# Tuning a helical minibinder against a Thalassovita histidine kinase

Target, a histidine kinase from Thalassovita mediterranea (possibly just one domain): MIVCHEAAKRLQLARWTEEVGVQAVETPEFEQAVSTVLRAPTDWHALVVHLDDGLDRKIVLETLRALRVSCPQLTIVLMCVQQPHNVFGLEQLSLCDVKLKLPVSRRAFQNAVTQCRVNNRFHRAEQGFVEA

Starting binder, 74 residues: SKKEIRKERLKIILGIVKLLAGINQSGLSEEEKEEISEEAVEYAEELEKSSNIEELEKVKRKLQRLFRRFDRLQ

This is the structural model for those sequences.
Amino acid sequence: MIVCHEAAKRLQLARWTEEVGVQAVETPEFEQAVSTVLRAPTDWHALVVHLDDGLDRKIVLETLRALRVSCPQLTIVLMCVQQPHNVFGLEQLSLCDVKLKLPVSRRAFQNAVTQCRVNNRFHRAEQGFVEA
Amino acid sequence: SKKEIRKERLKIILGIVKLLAGINQSGLSEEEKEEISEEAVEYAEELEKSSNIEELEKVKRKLQRLFRRFDRLQ
Repeated sequence: MIVCHEAAKRLQLARWTEEVGVQAVETPEFEQAVSTVLRAPTDWHALVVHLDDGLDRKIVLETLRALRVSCPQLTIVLMCVQQPHNVFGLEQLSLCDVKLKLPVSRRAFQNAVTQCRVNNRFHRAEQGFVEA
Repeated sequence: SKKEIRKERLKIILGIVKLLAGINQSGLSEEEKEEISEEAVEYAEELEKSSNIEELEKVKRKLQRLFRRFDRLQ
């Protein structure tokens, strides 16, 4: 599930997702994406959030933190401004599995889509969660 | 306005996810957790179908009642 307000960028991210063999479903609305993934959180490869000026940063970040508690099995990739470098490691597990700086390159995005599920295994283990 | 509706939808979905987070961390039985969580997810589905302020206020009131019920159980 890809959340991106700007249509041209949203379609680009969807294309990059499909290039690595993951089916893309995209929406401009963060609330719709969250509602959709909550119905079947294990059915999604990841929730990918392109957090630009078109989204309410405060509410989005609060919701992502709450999702890490309510849905530890949900893999999250966050792309945001005011990020000095990409974080592909486990440094941001309280918020997301991968955190990228904007503007994002094709390579960095595709690495994130590939790596994020590995990181989520560590997140679930930290929460005491065993693979269901 | 359209901007106000979008912001209200975001607040409601944040509230639903916060409730689900609180349920997960609670000492409630697994049956109680499942019951309240299923109802919270139903309100997220109702939110998707809501298109005006009146419908959003209805979902918000249902969510507030569910929060109060959760608070009484713990």

The site centred on two helical stretches of the target. One supplied Phe30, Glu31, Val34, Ser35, Leu38 and Arg39, and the other Ile59, Glu62, Thr63, Ala66, Leu67, Val69 and Ser70. The binder laid its first helix along both, making mostly nonpolar contacts through Leu10, Ile13, Leu14, Val17, Leu20 and Ala21. Its second helix met the target around Ser35 and Arg39.

All structures and binding effects here were computed, and none was measured. Each mutant was built from the current lead, the best design up to that point, and compared with it. Mutation labels always refer to the binder.

## L10S and L14F

This pair of first-helix mutations weakened predicted binding. Leu10 had rested against target Phe30 and Ile59, whereas the small, polar serine only grazed Glu31 and Ile59. Phe14 kept the leucine's contacts with target Glu62 and Thr63 but lost Ile59. Further away, binder Asn24 let go of target Ser70, and binder Val41 of Arg39. Poorer coverage of the hydrophobic patch around Ile59 was a likely cause.

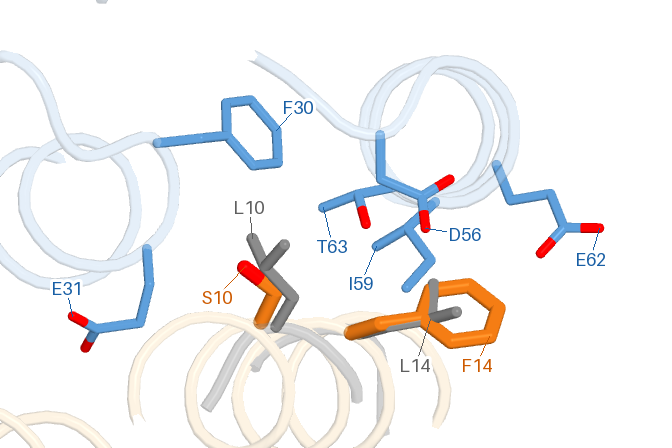
L10S and L14F near target Phe30, Ile59, Glu62 and Thr63, with old side chains in gray, new ones in orange and target residues in blue. These views use one predicted model apiece and draw its polar contacts as dashes; the description keeps to bonds found in a majority of the models.

## I13H and A21N

With these mutations the binder was far less likely to bind, by the model, and no reliable complex emerged. Ile13 had nestled against target Glu31, Val34 and Ser35, and Ala21 against Val69 and Ser70. Both replacements put polar groups where hydrocarbon had been, which can be costly if they end up buried without hydrogen-bond partners.

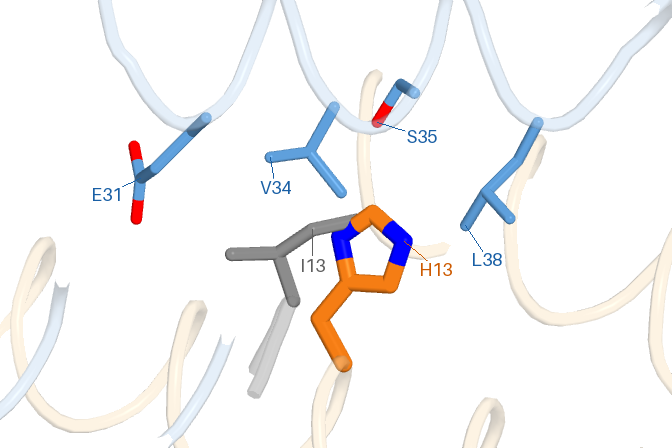
I13H beside target Glu31, Val34, Ser35 and Leu38.

## R6N and I13F

This mutant scored far below the current lead and could not be placed with confidence. Neutral asparagine could not reproduce Arg6's salt bridge to target Glu29. Phenylalanine kept position 13 hydrophobic, but its rigid ring may have been too broad for the space beside target Val34.

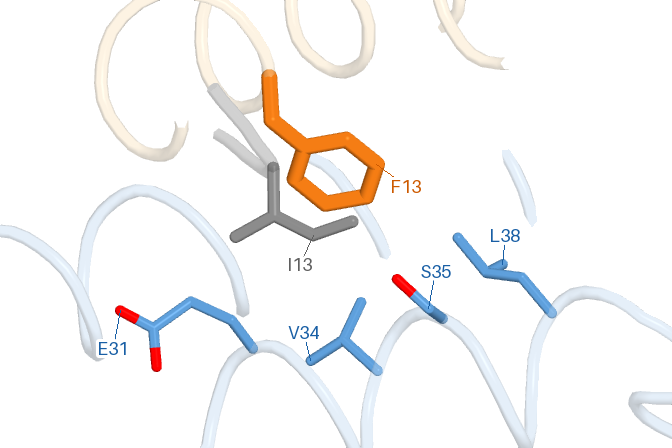
I13F with target Glu31, Val34, Ser35 and Leu38.

## R9E and V17Y

The modelled interaction became much weaker, leaving no trustworthy binding arrangement. Arg9 had formed a salt bridge with target Glu31, so glutamate there risked repulsion. Val17 had sat mid-interface against target Thr63, Ala66 and Leu67, where a tyrosine would need much more room. Either mutation could have been responsible.

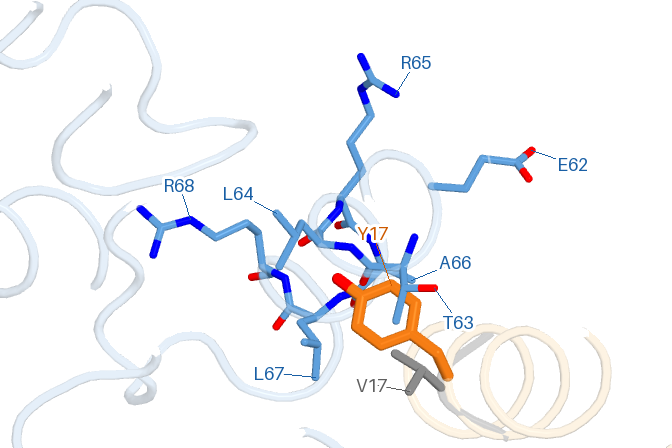
V17Y, overlaid on the earlier design's pose, near target Thr63, Ala66 and Leu67.

## R6L, K11Q and L14F

Predicted binding was weaker for this triple mutant. Leu6 gave up the salt bridge to target Glu29 and found no lasting partner, while Gln11 brushed Ile59 as lightly as lysine had. Phe14 retained target Ile59, Glu62 and Thr63 this time. Binder Ala21 gained target Ala66, but binder Asn24 again lost Ser70. That loss accompanied both Phe14 mutants, suggesting that the larger ring nudged the helix.

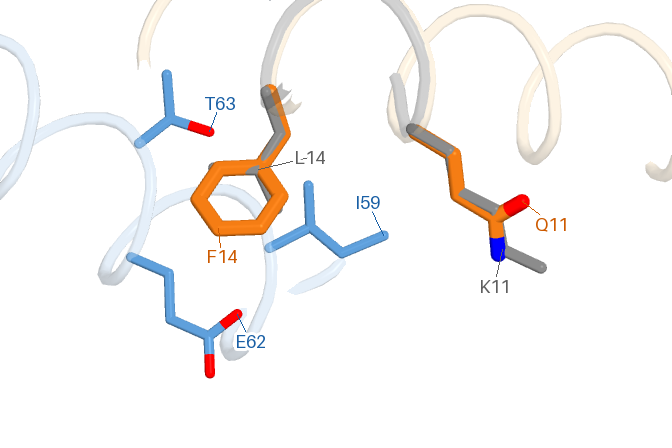
L14F and K11Q next to target Ile59, Glu62 and Thr63.

## I16L and A21S

These two modest substitutions scored far below the current lead, and the binder's position became uncertain. Ile16 had only skimmed target Leu38, and leucine has the same size with different branching. Serine added a hydroxyl where Ala21's methyl had met target Val69 and Ser70. Burying that hydroxyl may have hurt, although the contacts did not readily explain so large a drop.

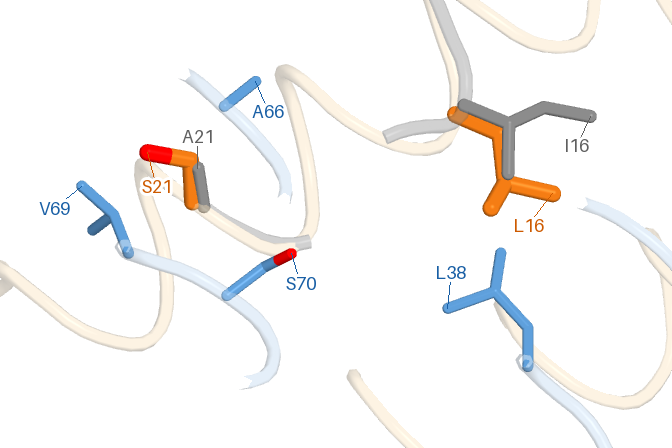
A21S and I16L with target Leu38, Ala66, Val69 and Ser70.

## R6D and N24R

The modelled interaction got stronger, and this mutant became the current lead. Asp6 made no persistent contact, so the salt bridge to target Glu29 was apparently dispensable. Near the other end of the helix, Asn24 had hydrogen-bonded to the backbone of target Val69 and Ser70. Arg24 kept the Val69 bond, lay against Ser70 and reached Pro72 in the following loop. Its long chain, offering nonpolar surface and a hydrogen-bonding tip, plausibly helped, though it was not tested alone.

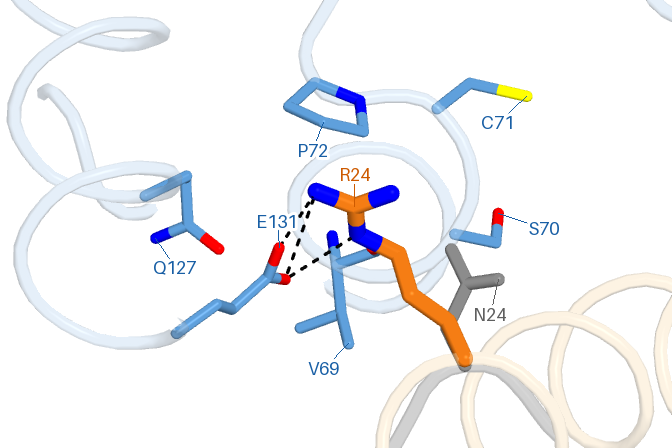
N24R near target Val69, Ser70 and Pro72.

## R24K and Q25V

Predicted binding stayed about the same, and the current lead was kept. Lys24 still touched target Pro72 but lost Ser70 and the backbone bond to Val69. Val25 made only glancing contact with Val69, where glutamine had sat more closely. Those losses cost little, so a long, positive side chain reaching Pro72 may have mattered more than the hydrogen bond.

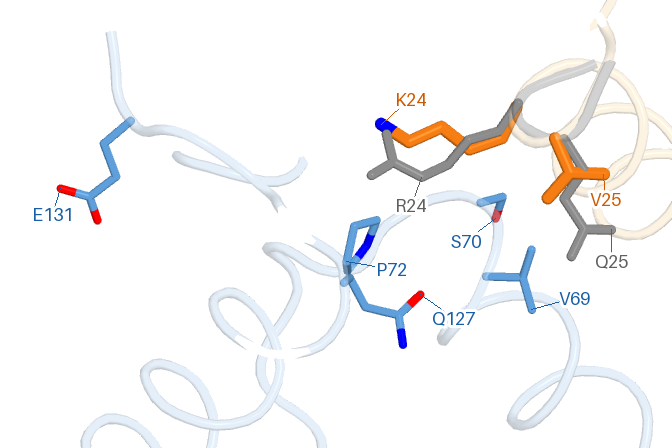
R24K and Q25V beside target Val69, Ser70 and Pro72.

## A21V and R24Q

The model made this mutant much less likely to bind. Val21 contacted target Ala66 and Val69, where alanine had contacted Val69 and Ser70. Gln24 lost Ser70, Pro72 and the backbone bond, merely brushing Val69, and binder Gln25 lost its hold on Val69 too. The branched valine may have propped this end of the helix away just as position 24 lost reach.

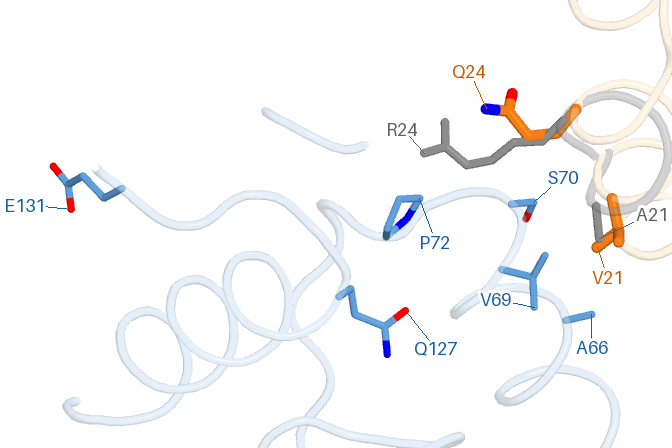
A21V and R24Q with target Ala66, Val69, Ser70 and Pro72.

## I13M, L14H and E57M

Together these mutations scored below the current lead. Met13 kept target Glu31 and Val34 and added Ser35, while position 57, in the third helix, stayed clear of the target. His14 held target Glu62 and Thr63 but lost Ile59. Elsewhere, binder Leu10 gained target Glu31 and binder Arg24 gained Phe129, but binder Ala44 lost its backbone hydrogen bond to Ser35. The polar ring replacing Leu14 seemed the likeliest liability.

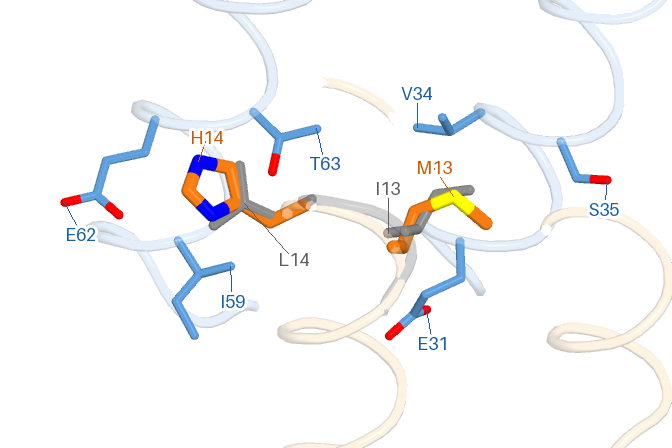
I13M and L14H near target Glu31, Val34, Ile59, Glu62 and Thr63.

## L14A and R24L

Predicted binding fell sharply, and the model found no convincing complex. Alanine was probably too short to cover target Ile59, Glu62 and Thr63 as Leu14 had. Leucine at 24 lacked arginine's length, its charge and its means of hydrogen-bonding to target Val69. Two separate anchors may therefore have loosened at once.

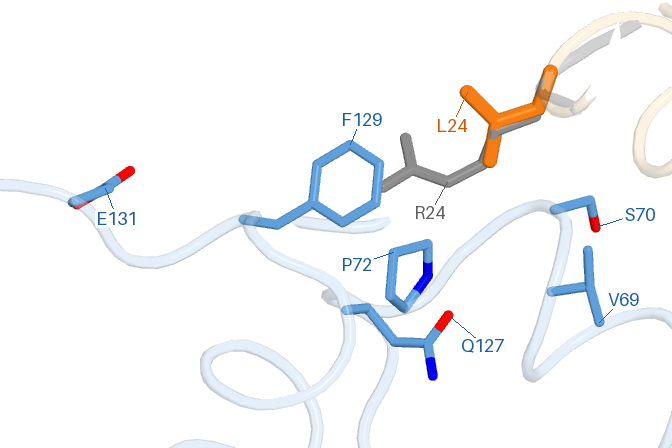
R24L beside target Val69, Ser70, Pro72 and Phe129.

## I16Y and L20F

The modelled interaction was far weaker here, with no dependable placement of the binder. Leu20 had leaned on target Leu38, with Ile16 just within reach of it. Two aromatic rings, one helical turn apart, may have crowded that spot or disturbed the binder's own fold.

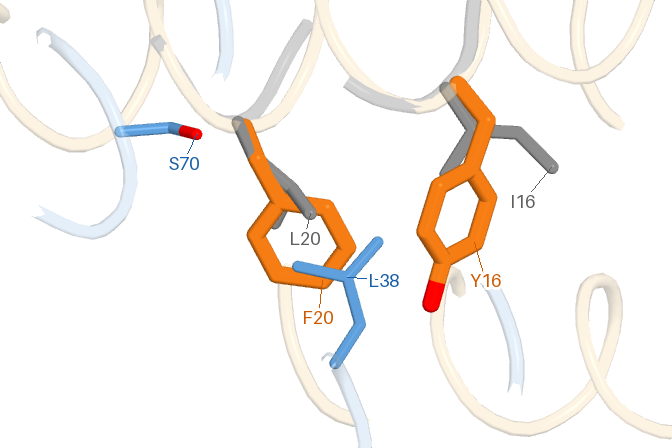
L20F and I16Y with target Leu38 and Ser70.

## I13W, A21H and E45W

This combination was much less likely to bind, by the model, and its geometry on the target was unresolved. Large rings replaced Ile13 beside target Glu31 and Val34, Ala21 beside Val69 and Ser70, and Glu45 beside Arg39. Overcrowding was a reasonable explanation, consistent with the earlier rings at 13 and larger residues at 21.

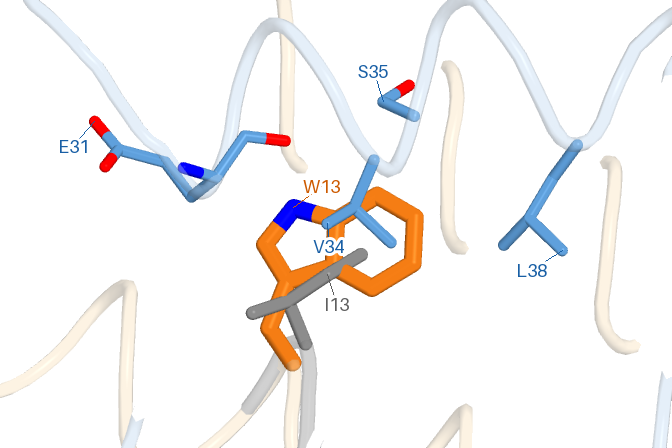
I13W, superimposed on the earlier design's pose, near target Glu31, Val34, Ser35 and Leu38.

## K7L, R9K and V41I

This mutant scored above the current lead and replaced it. Lys7 had grazed target Asp56, and Leu7 lightly touched Ile59 as well. Lys9 lay against target Glu31 as arginine had, preserving a positive charge near that acid. In the second helix, Ile41 kept valine's contact with target Arg39. A little extra hydrophobic surface at the rim may have helped, but the contacts changed too little to establish a cause.

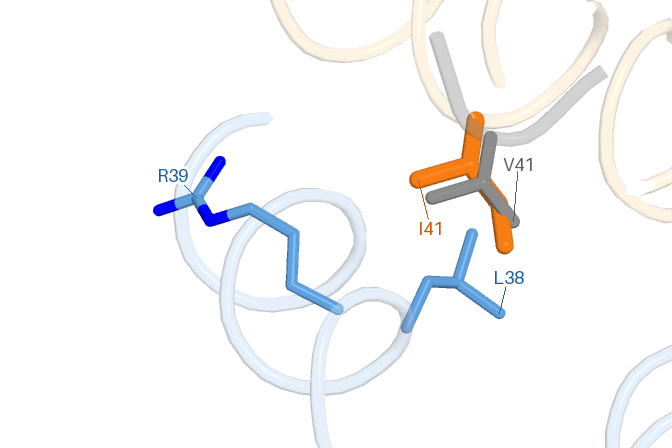
V41I next to target Leu38 and Arg39.

## L14I and V17M

Although both mutations stayed hydrophobic, predicted binding was far weaker and no credible complex formed in the model. Leu14 had spanned target Ile59, Glu62 and Thr63, and isoleucine moved the branch closer to the backbone. Methionine lengthened the side chain facing target Thr63, Ala66 and Leu67. This central region appeared sensitive to shape as well as hydrophobicity.

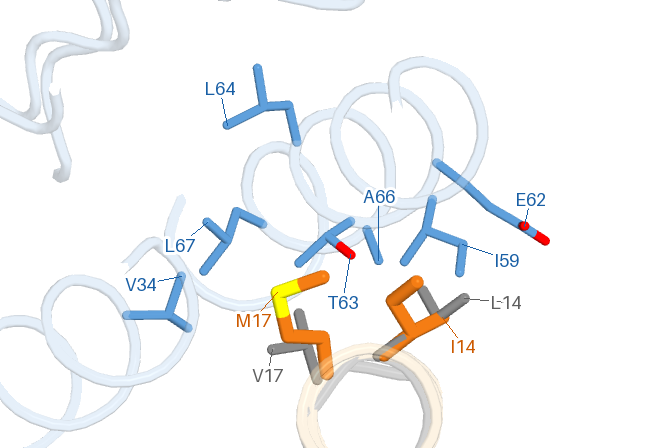
V17M and L14I, laid over the earlier design's pose, with target Ile59, Glu62, Thr63, Ala66 and Leu67.

## E45K and E48K

Reversing these second-helix charges made the modelled interaction much weaker. Both glutamates had formed salt bridges with target Arg39, and Glu48 had also hydrogen-bonded to Gln32. Lys45 still touched Arg39, while Lys48 shifted to target Ser35 and a hydrogen bond with Thr36, bringing its positive charge close to Arg39. Trading attraction for repulsion probably explained the drop.

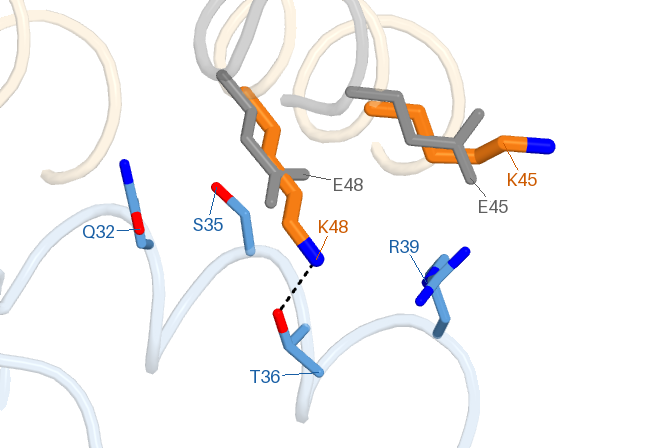
E48K and E45K near target Gln32, Ser35, Thr36 and Arg39.

## I13M and E48A

Predicted binding was stronger, making this mutant the current lead. Met13 kept isoleucine's contacts with target Glu31 and Val34. Ala48 still touched target Gln32 but gave up the hydrogen bond to it and the salt bridge to Arg39.

Binder Leu7 settled against target Asp56, binder Leu10 gained contact and a backbone hydrogen bond with Glu31, and binder Asp6 no longer sat near the like-charged Glu29. Binder Ala44 lost its backbone bond to target Ser35, and binder Glu45 stopped lying against Arg39 while keeping its salt bridge. The Leu10 gain and Ala44 loss had also appeared in the earlier Met13 mutant, hinting that methionine reseated the binder, but neither mutation was tested alone.

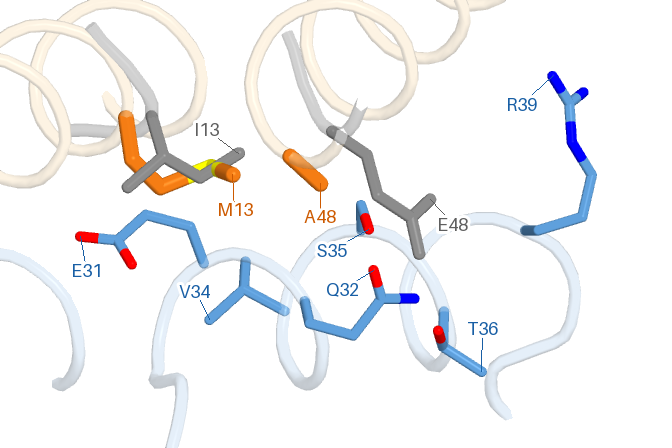
E48A and I13M with target Glu31, Gln32, Val34 and Arg39.

## The resulting design

The best design overall: SKKEIDLEKLKIMLGIVKLLAGIRQSGLSEEEKEEISEEAIEYAEELAKSSNIEELEKVKRKLQRLFRRFDRLQ

It carried R6D, K7L, R9K, I13M, N24R, V41I and E48A, and scored far above the start, with a confidently predicted interface.

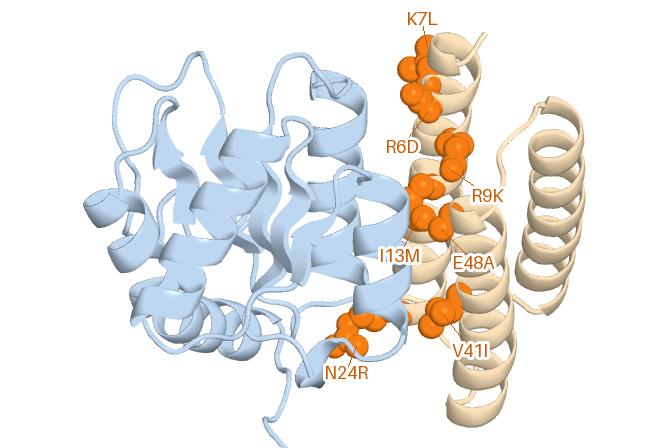
The whole final complex, with the target in pale blue, the binder in pale orange and side chains that differ from the start as orange spheres.

## What this target wants from a binder

Every mutant combined mutations, so these preferences are inferences. The predictions favor a closely fitted nonpolar stripe on the binder's first helix: Leu10 against target Phe30 and Ile59, Met13 or Ile13 against Glu31 and Val34, Leu14 against Ile59 and Thr63, Val17 against Ala66 and Leu67, Leu20 against Leu38, and a small Ala21 against Val69 and Ser70. Rings and polar replacements along this stripe consistently accompanied weaker predicted binding, and even aliphatic swaps at 14, 17 and 21 look risky.

At the edges, the predictions favor a long, positive residue at binder position 24 reaching target Pro72, and a positive one at 9 near target Glu31. On the second helix they favor an aliphatic residue at 41 and acidic partners for target Arg39, supplied in the final design by binder Glu38 and Glu45. Positions 6 and 48 can give up their salt bridges, but the predictions argue against placing positive charges beside target Arg39.